Nanobody variants against a Flavobacterium nucleotidyltransferase domain-containing protein

A phenylalanine, followed along the same helix by two lysines, marks the site examined here on a nucleotidyltransferase domain-containing protein from Flavobacterium sp. The binder is a 118-residue nanobody. All structures and effects on binding are computed rather than measured.

Target sequence: MYTIKKLHTHIQNFLSELEVNNFVISRVVLFGSYAKGGVHENSDIDLAIWLKNYTDQQQDFLSKISAKFYPINAKFYDANETEEEDPFVGIIEQTGKELPIENIKKTTLWT

Starting binder: QVKLEESGGGLVQAGGSLRLSCAASGSVSSINYMGWFRQAPGKEREFVADISISSGRTYYADSVKGRFTIYRDNYKNTVYLQMNSLKPEDTAVYYCNAMVSSTYETYWGQGTQVTVSS

In silico complex, binder last:
Amino acid sequence: MYTIKKLHTHIQNFLSELEVNNFVISRVVLFGSYAKGGVHENSDIDLAIWLKNYTDQQQDFLSKISAKFYPINAKFYDANETEEEDPFVGIIEQTGKELPIENIKKTTLWT
Amino acid sequence: QVKLEESGGGLVQAGGSLRLSCAASGSVSSINYMGWFRQAPGKEREFVADISISSGRTYYADSVKGRFTIYRDNYKNTVYLQMNSLKPEDTAVYYCNAMVSSTYETYWGQGTQVTVSS
């Protein structure tokens, strides 16, 4: 399992890799056990990520990028879509912790 | 289109070393990352290591850090995976992977078997 410092660094590296590959990140929410507690050795780092340039053609590429950053388990959403397709988005927003993405470029995450 | 050809797999004793090679051909100027995934029997394919073609920056899975080194040959569109201090847990089919950011395409080789005996 990840310490707070290691968790932030790992997430920051993942988000930076997305930006380097021309993904435009609108919003990131940390959810699951790292947001609400109950972390154990095999816990995933659950992220919901809204992309402004989302297309279905990107899904395989995004899956490969995400695999580089095990144990991150990322869900990607279209930032331009006004209606929710994934029924769990409400739970993610209710129980998750939004990450300040402005700090990615300055290598600083929230604390 | 990109084609990938792996070589260098085989049988080795625990503690030993192997070097894998992956040669890319076709539209190689478009490749942004080359690297390796592996798949053990009954397990999902997992990331091992990759290298950014433009910057040379490397990434490693935690399970291989300090034991494996990825590097490239600038002239031959080839990446190598030097695998040292091999463990039985490293036994898997190793797949070369290439990623093209401009089109969001990914490519796979056919795989090369690595078997580490005790």

In the starting model, the binder's CDR3 loop covers that phenylalanine, Phe61, with Met99, Tyr104 and Thr106. Binder framework residues Phe37 and Trp108 lie against target Lys64, while CDR2 and framework Phe47 meet target Lys68. On another target helix, Glu17 and Asn21 hydrogen-bond to Tyr33 of the binder's CDR1.

(1) With V100I/Y104V in place, the binder is predicted to underperform the running best, here the starting design. In CDR3, Val100 only grazes target Phe61, whereas Tyr104 lies against target Phe23, Gln58 and Phe61 and hydrogen-bonds to the Asn21 backbone. The variant cannot be placed reliably on the target. Loss of the ring and hydroxyl is a plausible cause, but the two replacements are not separated.

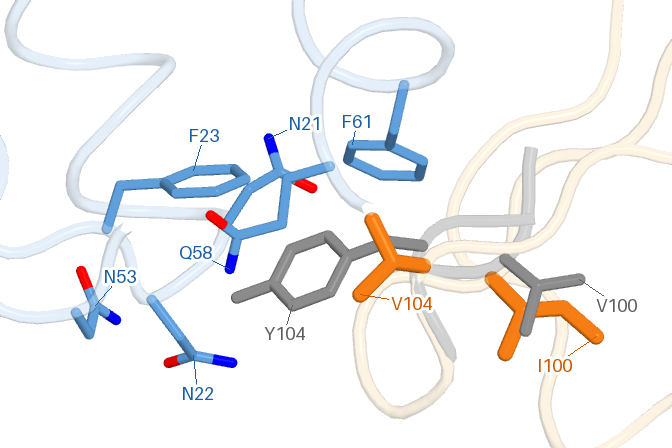
V100I/Y104V, with old side chains gray, new ones orange and target residues, including Asn21, Phe23 and Phe61, blue. Only one of the repeated predictions is pictured each time, with dashes for its possible hydrogen bonds; a bond that most other predictions lack is treated as absent in the text.

(2) Following Y104S, the modelled complex shows impaired binding. Serine still touches target Gln58 and Phe61 but loses Phe23 and the hydrogen bond to Asn21, and binder Tyr59 parts from target Phe69. The position appears to need a side chain long enough to span this patch.

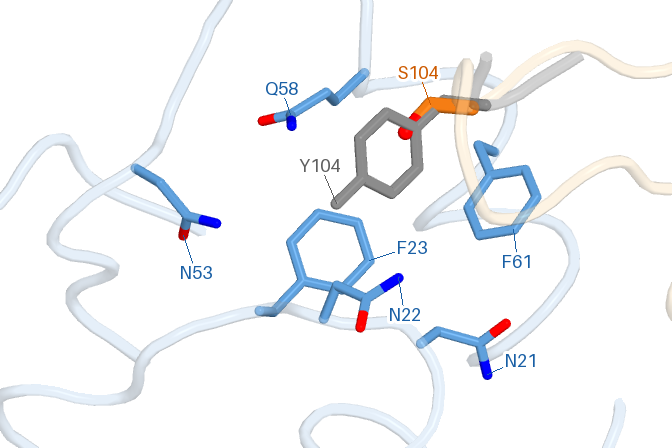
Y104S beside target Asn21, Phe23, Gln58 and Phe61.

(3) The predicted effect of M99Y, relative to the running best, is to reduce binding sharply. Met99 of CDR3 nestles among target Phe61, Lys64 and Ile65, and no dependable complex emerges with tyrosine. A flexible, nonpolar chain probably fits this space better than a rigid ring with a polar tip.

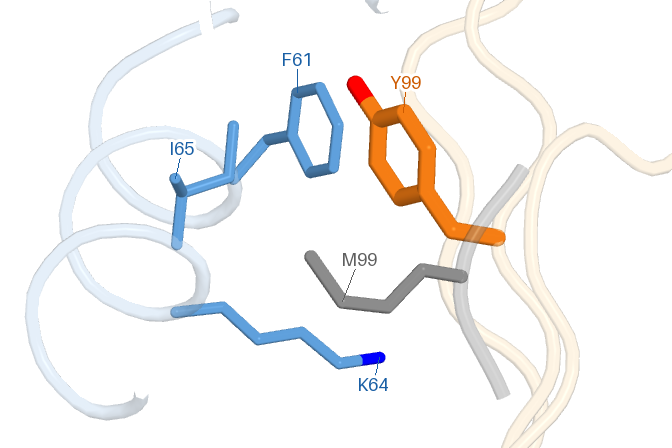
M99Y among target Phe61, Lys64 and Ile65.

(4) With R57T/T106R in place, the binder is expected to fall far behind the running best. Arg57 in CDR2 forms a salt bridge with target Glu17, and Thr106 in CDR3 hydrogen-bonds to target Asp60 while touching Phe61 and Lys64. The variant's placement is uncertain. It removes a charge partner and may crowd a positive side chain against target Lys64, and either could contribute.

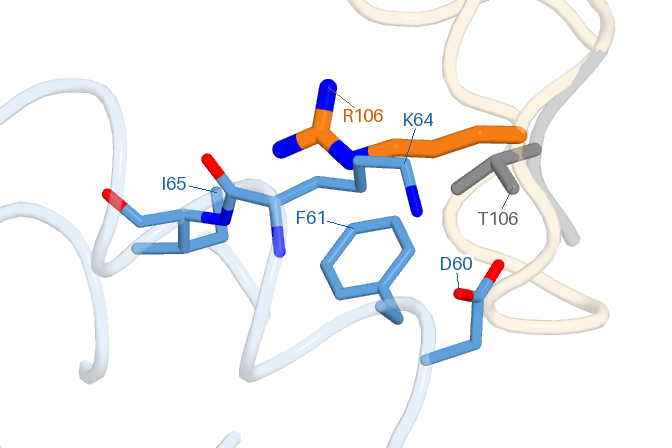
T106R overlaid on the earlier pose, near target Asp60, Phe61 and Lys64.

(5) Following Y33P/S101Y, the complex shows severely impaired predicted binding and no trustworthy geometry. Binder Tyr33 and Ser101, from CDR1 and CDR3, both hydrogen-bond to target Asn21, and the tyrosine also bonds to Glu17. Proline cannot supply these bonds and may distort its loop, while a tyrosine may be too large for the serine's place.

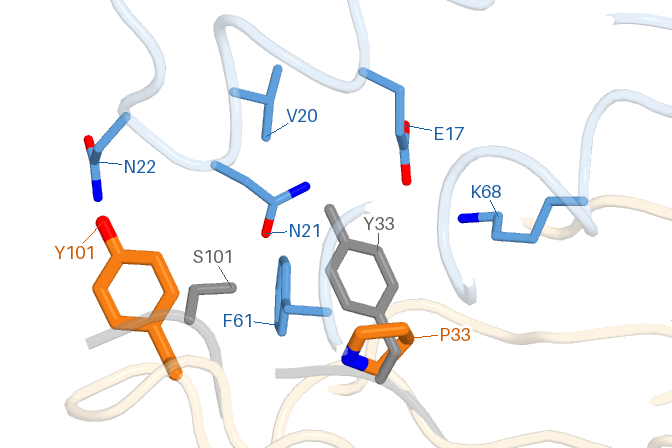
Y33P/S101Y overlaid on the earlier pose, near target Glu17, Asn21 and Phe61.

(6) What D50N/Y59K does to computed binding is reduce it greatly. In CDR2, Asp50 forms a salt bridge with target Lys68, and Tyr59 rests against target Lys68 and Phe69. The new contacts cannot be assigned, but removing a negative charge and adding a positive one beside a lysine is likely unfavorable.

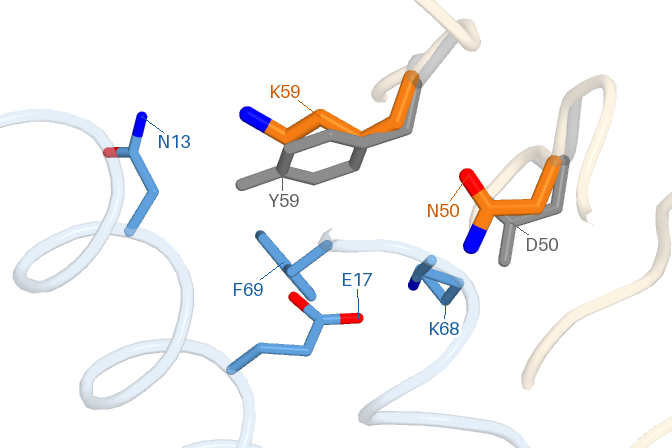
D50N/Y59K overlaid on the earlier pose, near target Lys68 and Phe69.

(7) With Y33A/S101D in place, the binder is predicted to trail the running best by a wide margin, with no well-defined position on the target. Alanine lacks the ring and hydroxyl with which binder Tyr33 engages target Glu17 and Asn21. Aspartate puts a charge where neutral Ser101 bonds to target Asn21. Their separate costs are unknown.

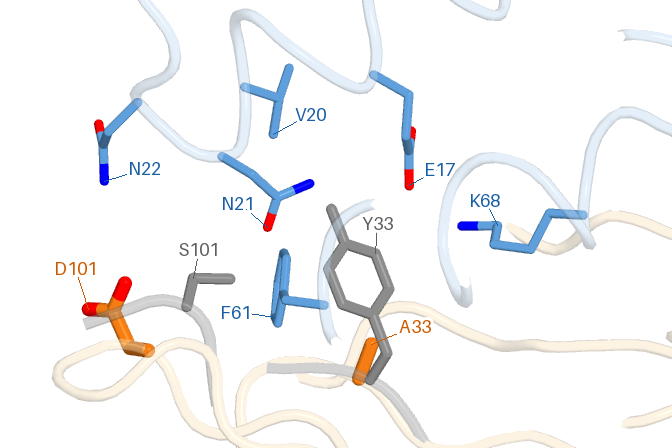
Y33A/S101D overlaid on the earlier pose, near target Glu17 and Asn21.

(8) Following D50E/S101A, the modelled complex shows weaker binding. Binder Glu50 keeps the salt bridge to target Lys68, but its longer chain brings negative charge close to target Glu17. Binder Ala101 gives up the hydrogen bond to target Asn21. Elsewhere, binder Tyr33 loses its bond to target Glu17, and Met99 its contact with target Ile65. Repulsion and lost hydrogen bonds may both matter.

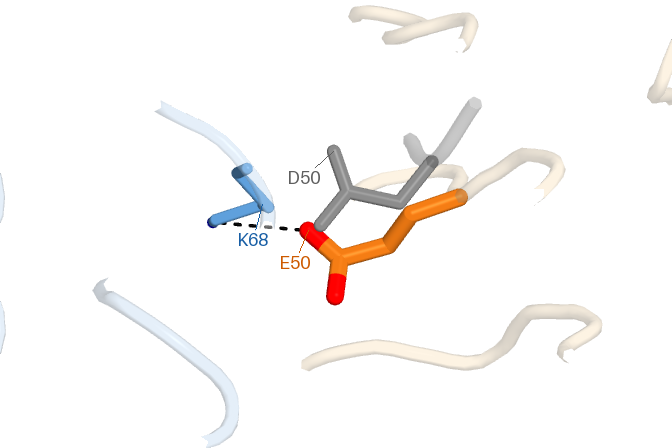
D50E beside target Lys68.

(9) The predicted effect of N32S/Y59T is to improve binding, and this variant becomes the running best. Position 32 in CDR1 makes no lasting target contact before or after. In CDR2, Thr59 stays against target Lys68 but lacks the tyrosine's contact with Phe69. The contacts do not explain the gain.

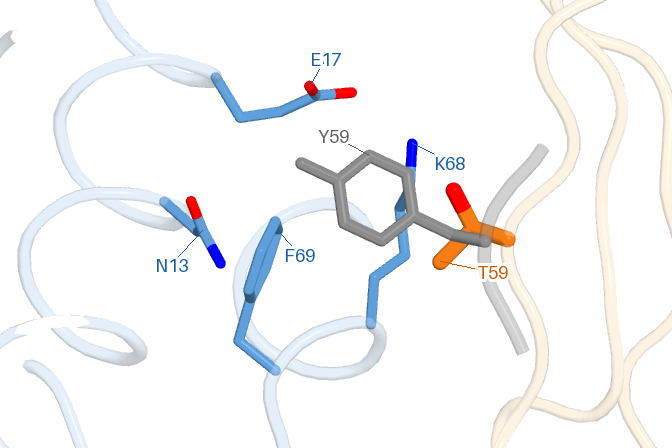
Y59T near target Glu17, Lys68 and Phe69.

(10) With D50L/E105A in place, the binder is expected to underperform the running best badly. Glu105 of CDR3 only brushes target Phe61, whereas binder Asp50 pairs with target Lys68. No reliable complex is obtained. Leaving that lysine facing a nonpolar leucine is a reasonable explanation, although a contribution from E105A cannot be excluded.

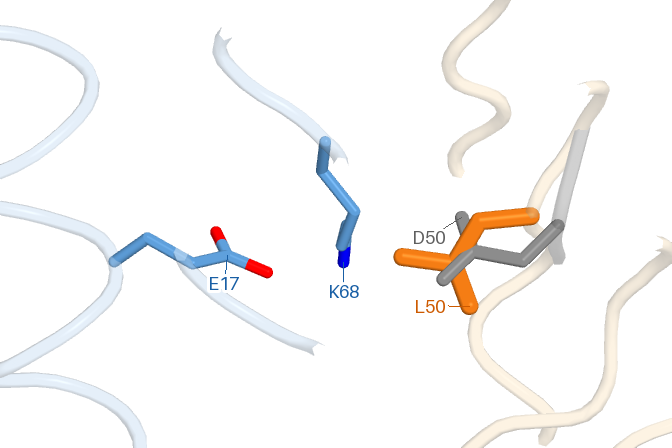
D50L overlaid on the earlier pose, near target Glu17 and Lys68.

(11) Following Y104F/T106A, the complex shows impaired computed binding. Binder Phe104 preserves the ring's packing but lacks the hydrogen bonds that Tyr104 now makes to the backbone of target Asn21 and Asn22. Binder Ala106 loses the bond to target Asp60 and scarcely reaches Phe61. Binder Tyr33 and Met99 also lose target Asn21 and Ile65, respectively. One or both missing hydroxyls may help seat the loops.

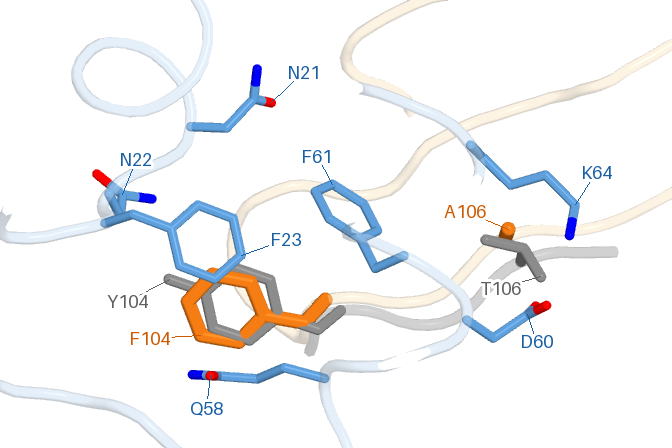
Y104F/T106A beside target Asn21, Asn22, Asp60 and Phe61.

(12) What M99I/Y104F does to predicted binding is reduce it steeply, leaving the binder's orientation unresolved. The hydroxyl of binder Tyr104 is again absent, and a branched isoleucine replaces the methionine lying among target Phe61, Lys64 and Ile65. Variant 11 retains a defined complex with Y104F, so suspicion falls on isoleucine's shape, though M99I is not tested alone.

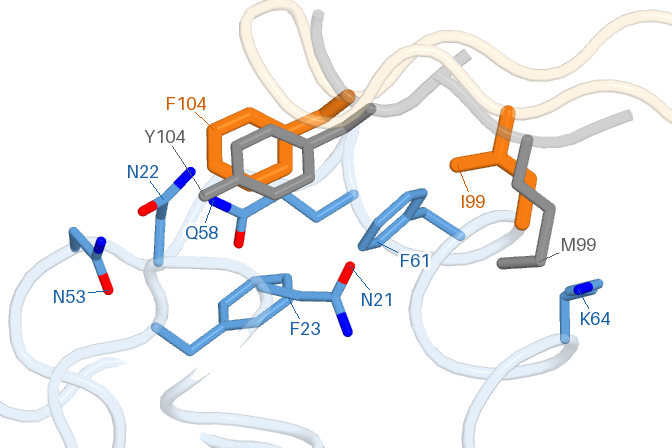
M99I/Y104F near target Asn21, Phe23, Phe61 and Lys64.

(13) With R57K/T106P in place, the binder is predicted to fare far worse than the running best, and its contacts are uncertain. Lysine conserves the charge that binder Arg57 offers target Glu17, though not its geometry. Proline removes the hydroxyl available to target Asp60 and may strain the CDR3 backbone. It is the more drastic replacement, but its effect is not isolated.

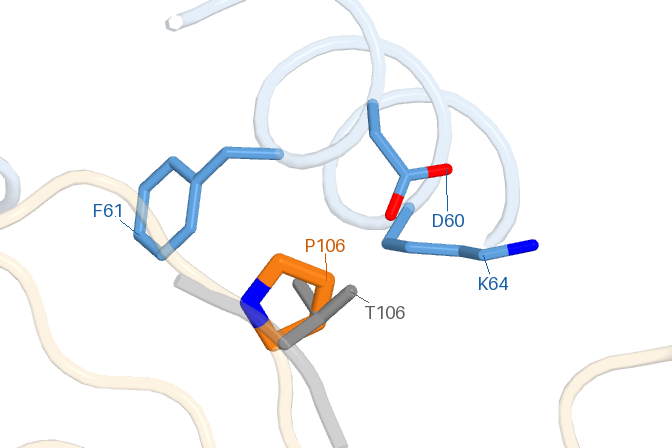
T106P near target Asp60, Phe61 and Lys64.

(14) Following S52R/N97D, the modelled complex shows improved binding, and both replacements are carried forward. Neither original residue touches the target consistently. Asp97, at the base of CDR3, now forms a salt bridge with target Lys64, while Arg52 in CDR2 just reaches target Val20. Binder Ser101 gains packing against target Phe61, and Thr106 trades its hydrogen bond to target Asp60 for packing against Asp60 and Lys64. Binder Arg57 loses its salt bridge to target Glu17. The new charge pair is a likely contributor, although the replacements arrive together.

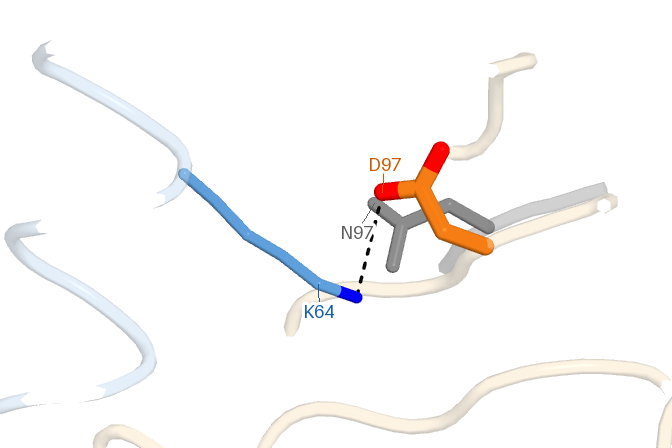
N97D beside target Lys64.

(15) The computed effect of Y33L/R52F is a large reduction in binding, without a credible docking geometry. Leucine is hydrophobic but cannot reproduce the hydrogen bonds from binder Tyr33 to target Glu17 and Asn21. Binder Arg52 has only a marginal contact with target Val20 to lose, yet a ring there could also interfere.

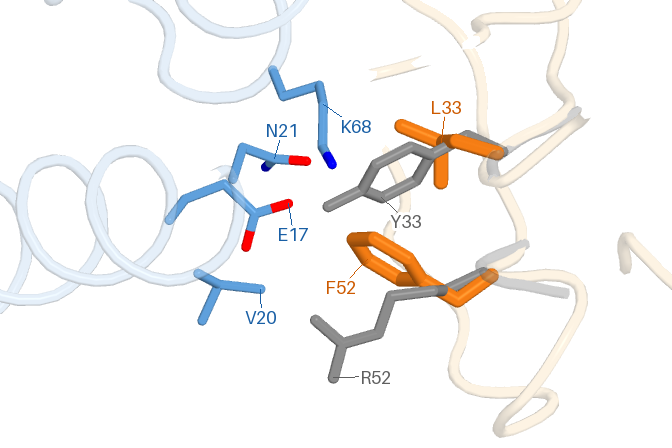
Y33L/R52F overlaid on the earlier pose, near target Glu17, Val20 and Asn21.

(16) With R57I in place, the binder is predicted to outbind the running best, which it replaces. Having lost its salt bridge in variant 14, this CDR2 arginine has no persistent target contact, and isoleucine makes none either. No direct interaction accounts for the improvement. Removing a positive charge near binder Arg52 might help the loop, but this is conjecture.

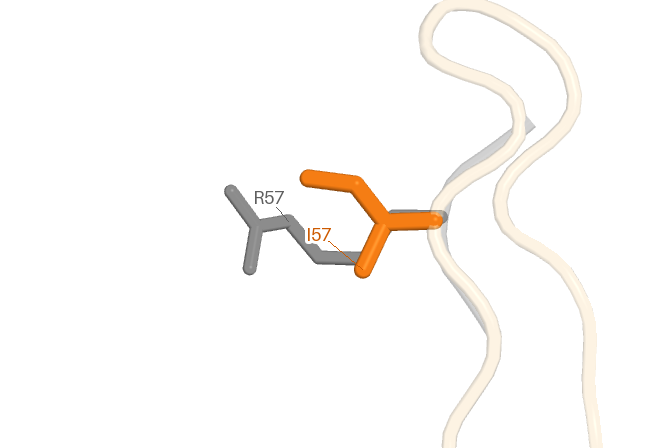
R57I, with no target residue close enough to be drawn.

(17) Following T59W, the complex shows essentially unchanged predicted binding, so Thr59 is retained. The threonine touches only target Lys68, while tryptophan also reaches Glu17 and Phe69. Binder Tyr33 gains contact with target Lys68, and framework Phe37 loses target Lys64. Covering more surface from this CDR2 position apparently brings no net benefit.

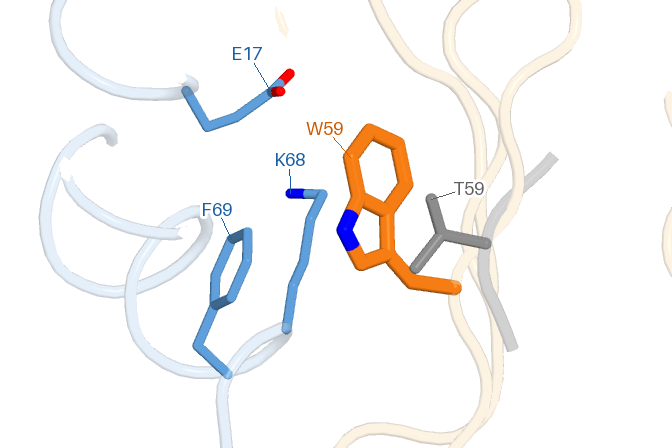
T59W beside target Glu17, Lys68 and Phe69.

(18) What Y33R does to predicted binding is reduce it drastically. Arginine could in principle pair with target Glu17, but no reliable complex results. This lone replacement suggests that the ring and hydroxyl of binder Tyr33 suit target Glu17 and Asn21 in a way a flexible cation does not, particularly with target Lys68 nearby.

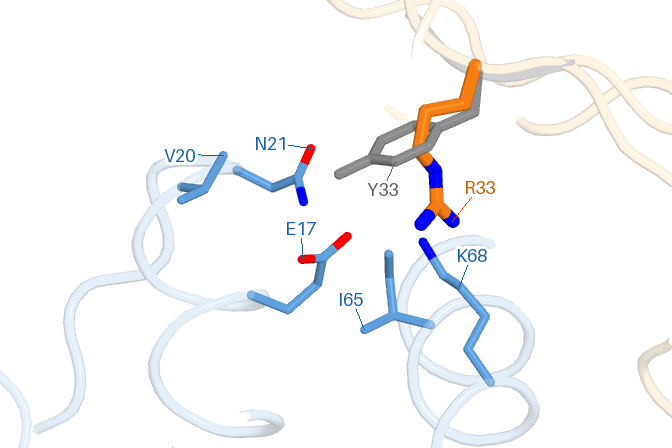
Y33R overlaid on the earlier pose, near target Glu17, Asn21 and Lys68.

The best design overall is variant 16, which carries N32S/S52R/R57I/Y59T/N97D. Its predicted binding is far better than that of the starting design, and its interface is modelled with confidence.

Final binder: QVKLEESGGGLVQAGGSLRLSCAASGSVSSISYMGWFRQAPGKEREFVADIRISSGITTYADSVKGRFTIYRDNYKNTVYLQMNSLKPEDTAVYYCDAMVSSTYETYWGQGTQVTVSS

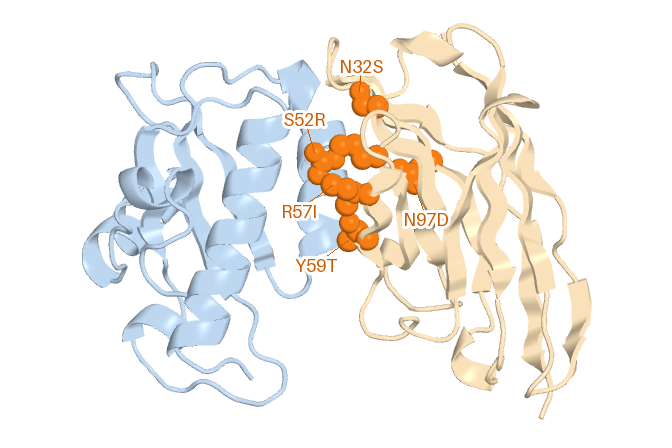
The final complex, with the target pale blue, the binder pale orange and side chains that differ from the start as orange spheres.

The predictions favor a binder that surrounds target Phe61 and gives each neighboring lysine an acidic partner. On the binder, this means a flexible, nonpolar Met99 against target Phe61 and Ile65, Asp50 opposite target Lys68 and, probably, Asp97 opposite target Lys64. Binder Tyr33 and Tyr104 combine ring packing with hydrogen bonds, the former to target Glu17 and Asn21 and the latter to the Asn21 backbone. Small, hydroxyl-bearing Ser101 and Thr106 fill out the CDR3 contact, though neither is varied alone. Framework aromatics Phe37, Phe47 and Trp108 cover the target helix at Lys64, Ala67 and Lys68, and the backbone of binder Tyr107 hydrogen-bonds to target Lys64.

The predictions disfavor replacing either anchoring tyrosine or putting a ring at binder position 99. Judging from paired replacements, they also argue against branching at 99, lengthening or neutralizing Asp50, bulk or charge at 101, and arginine or proline at 106. They leave more freedom at the binder's periphery, where position 59 accepts threonine or tryptophan, and position 57 does better with isoleucine than with an arginine that has no target partner.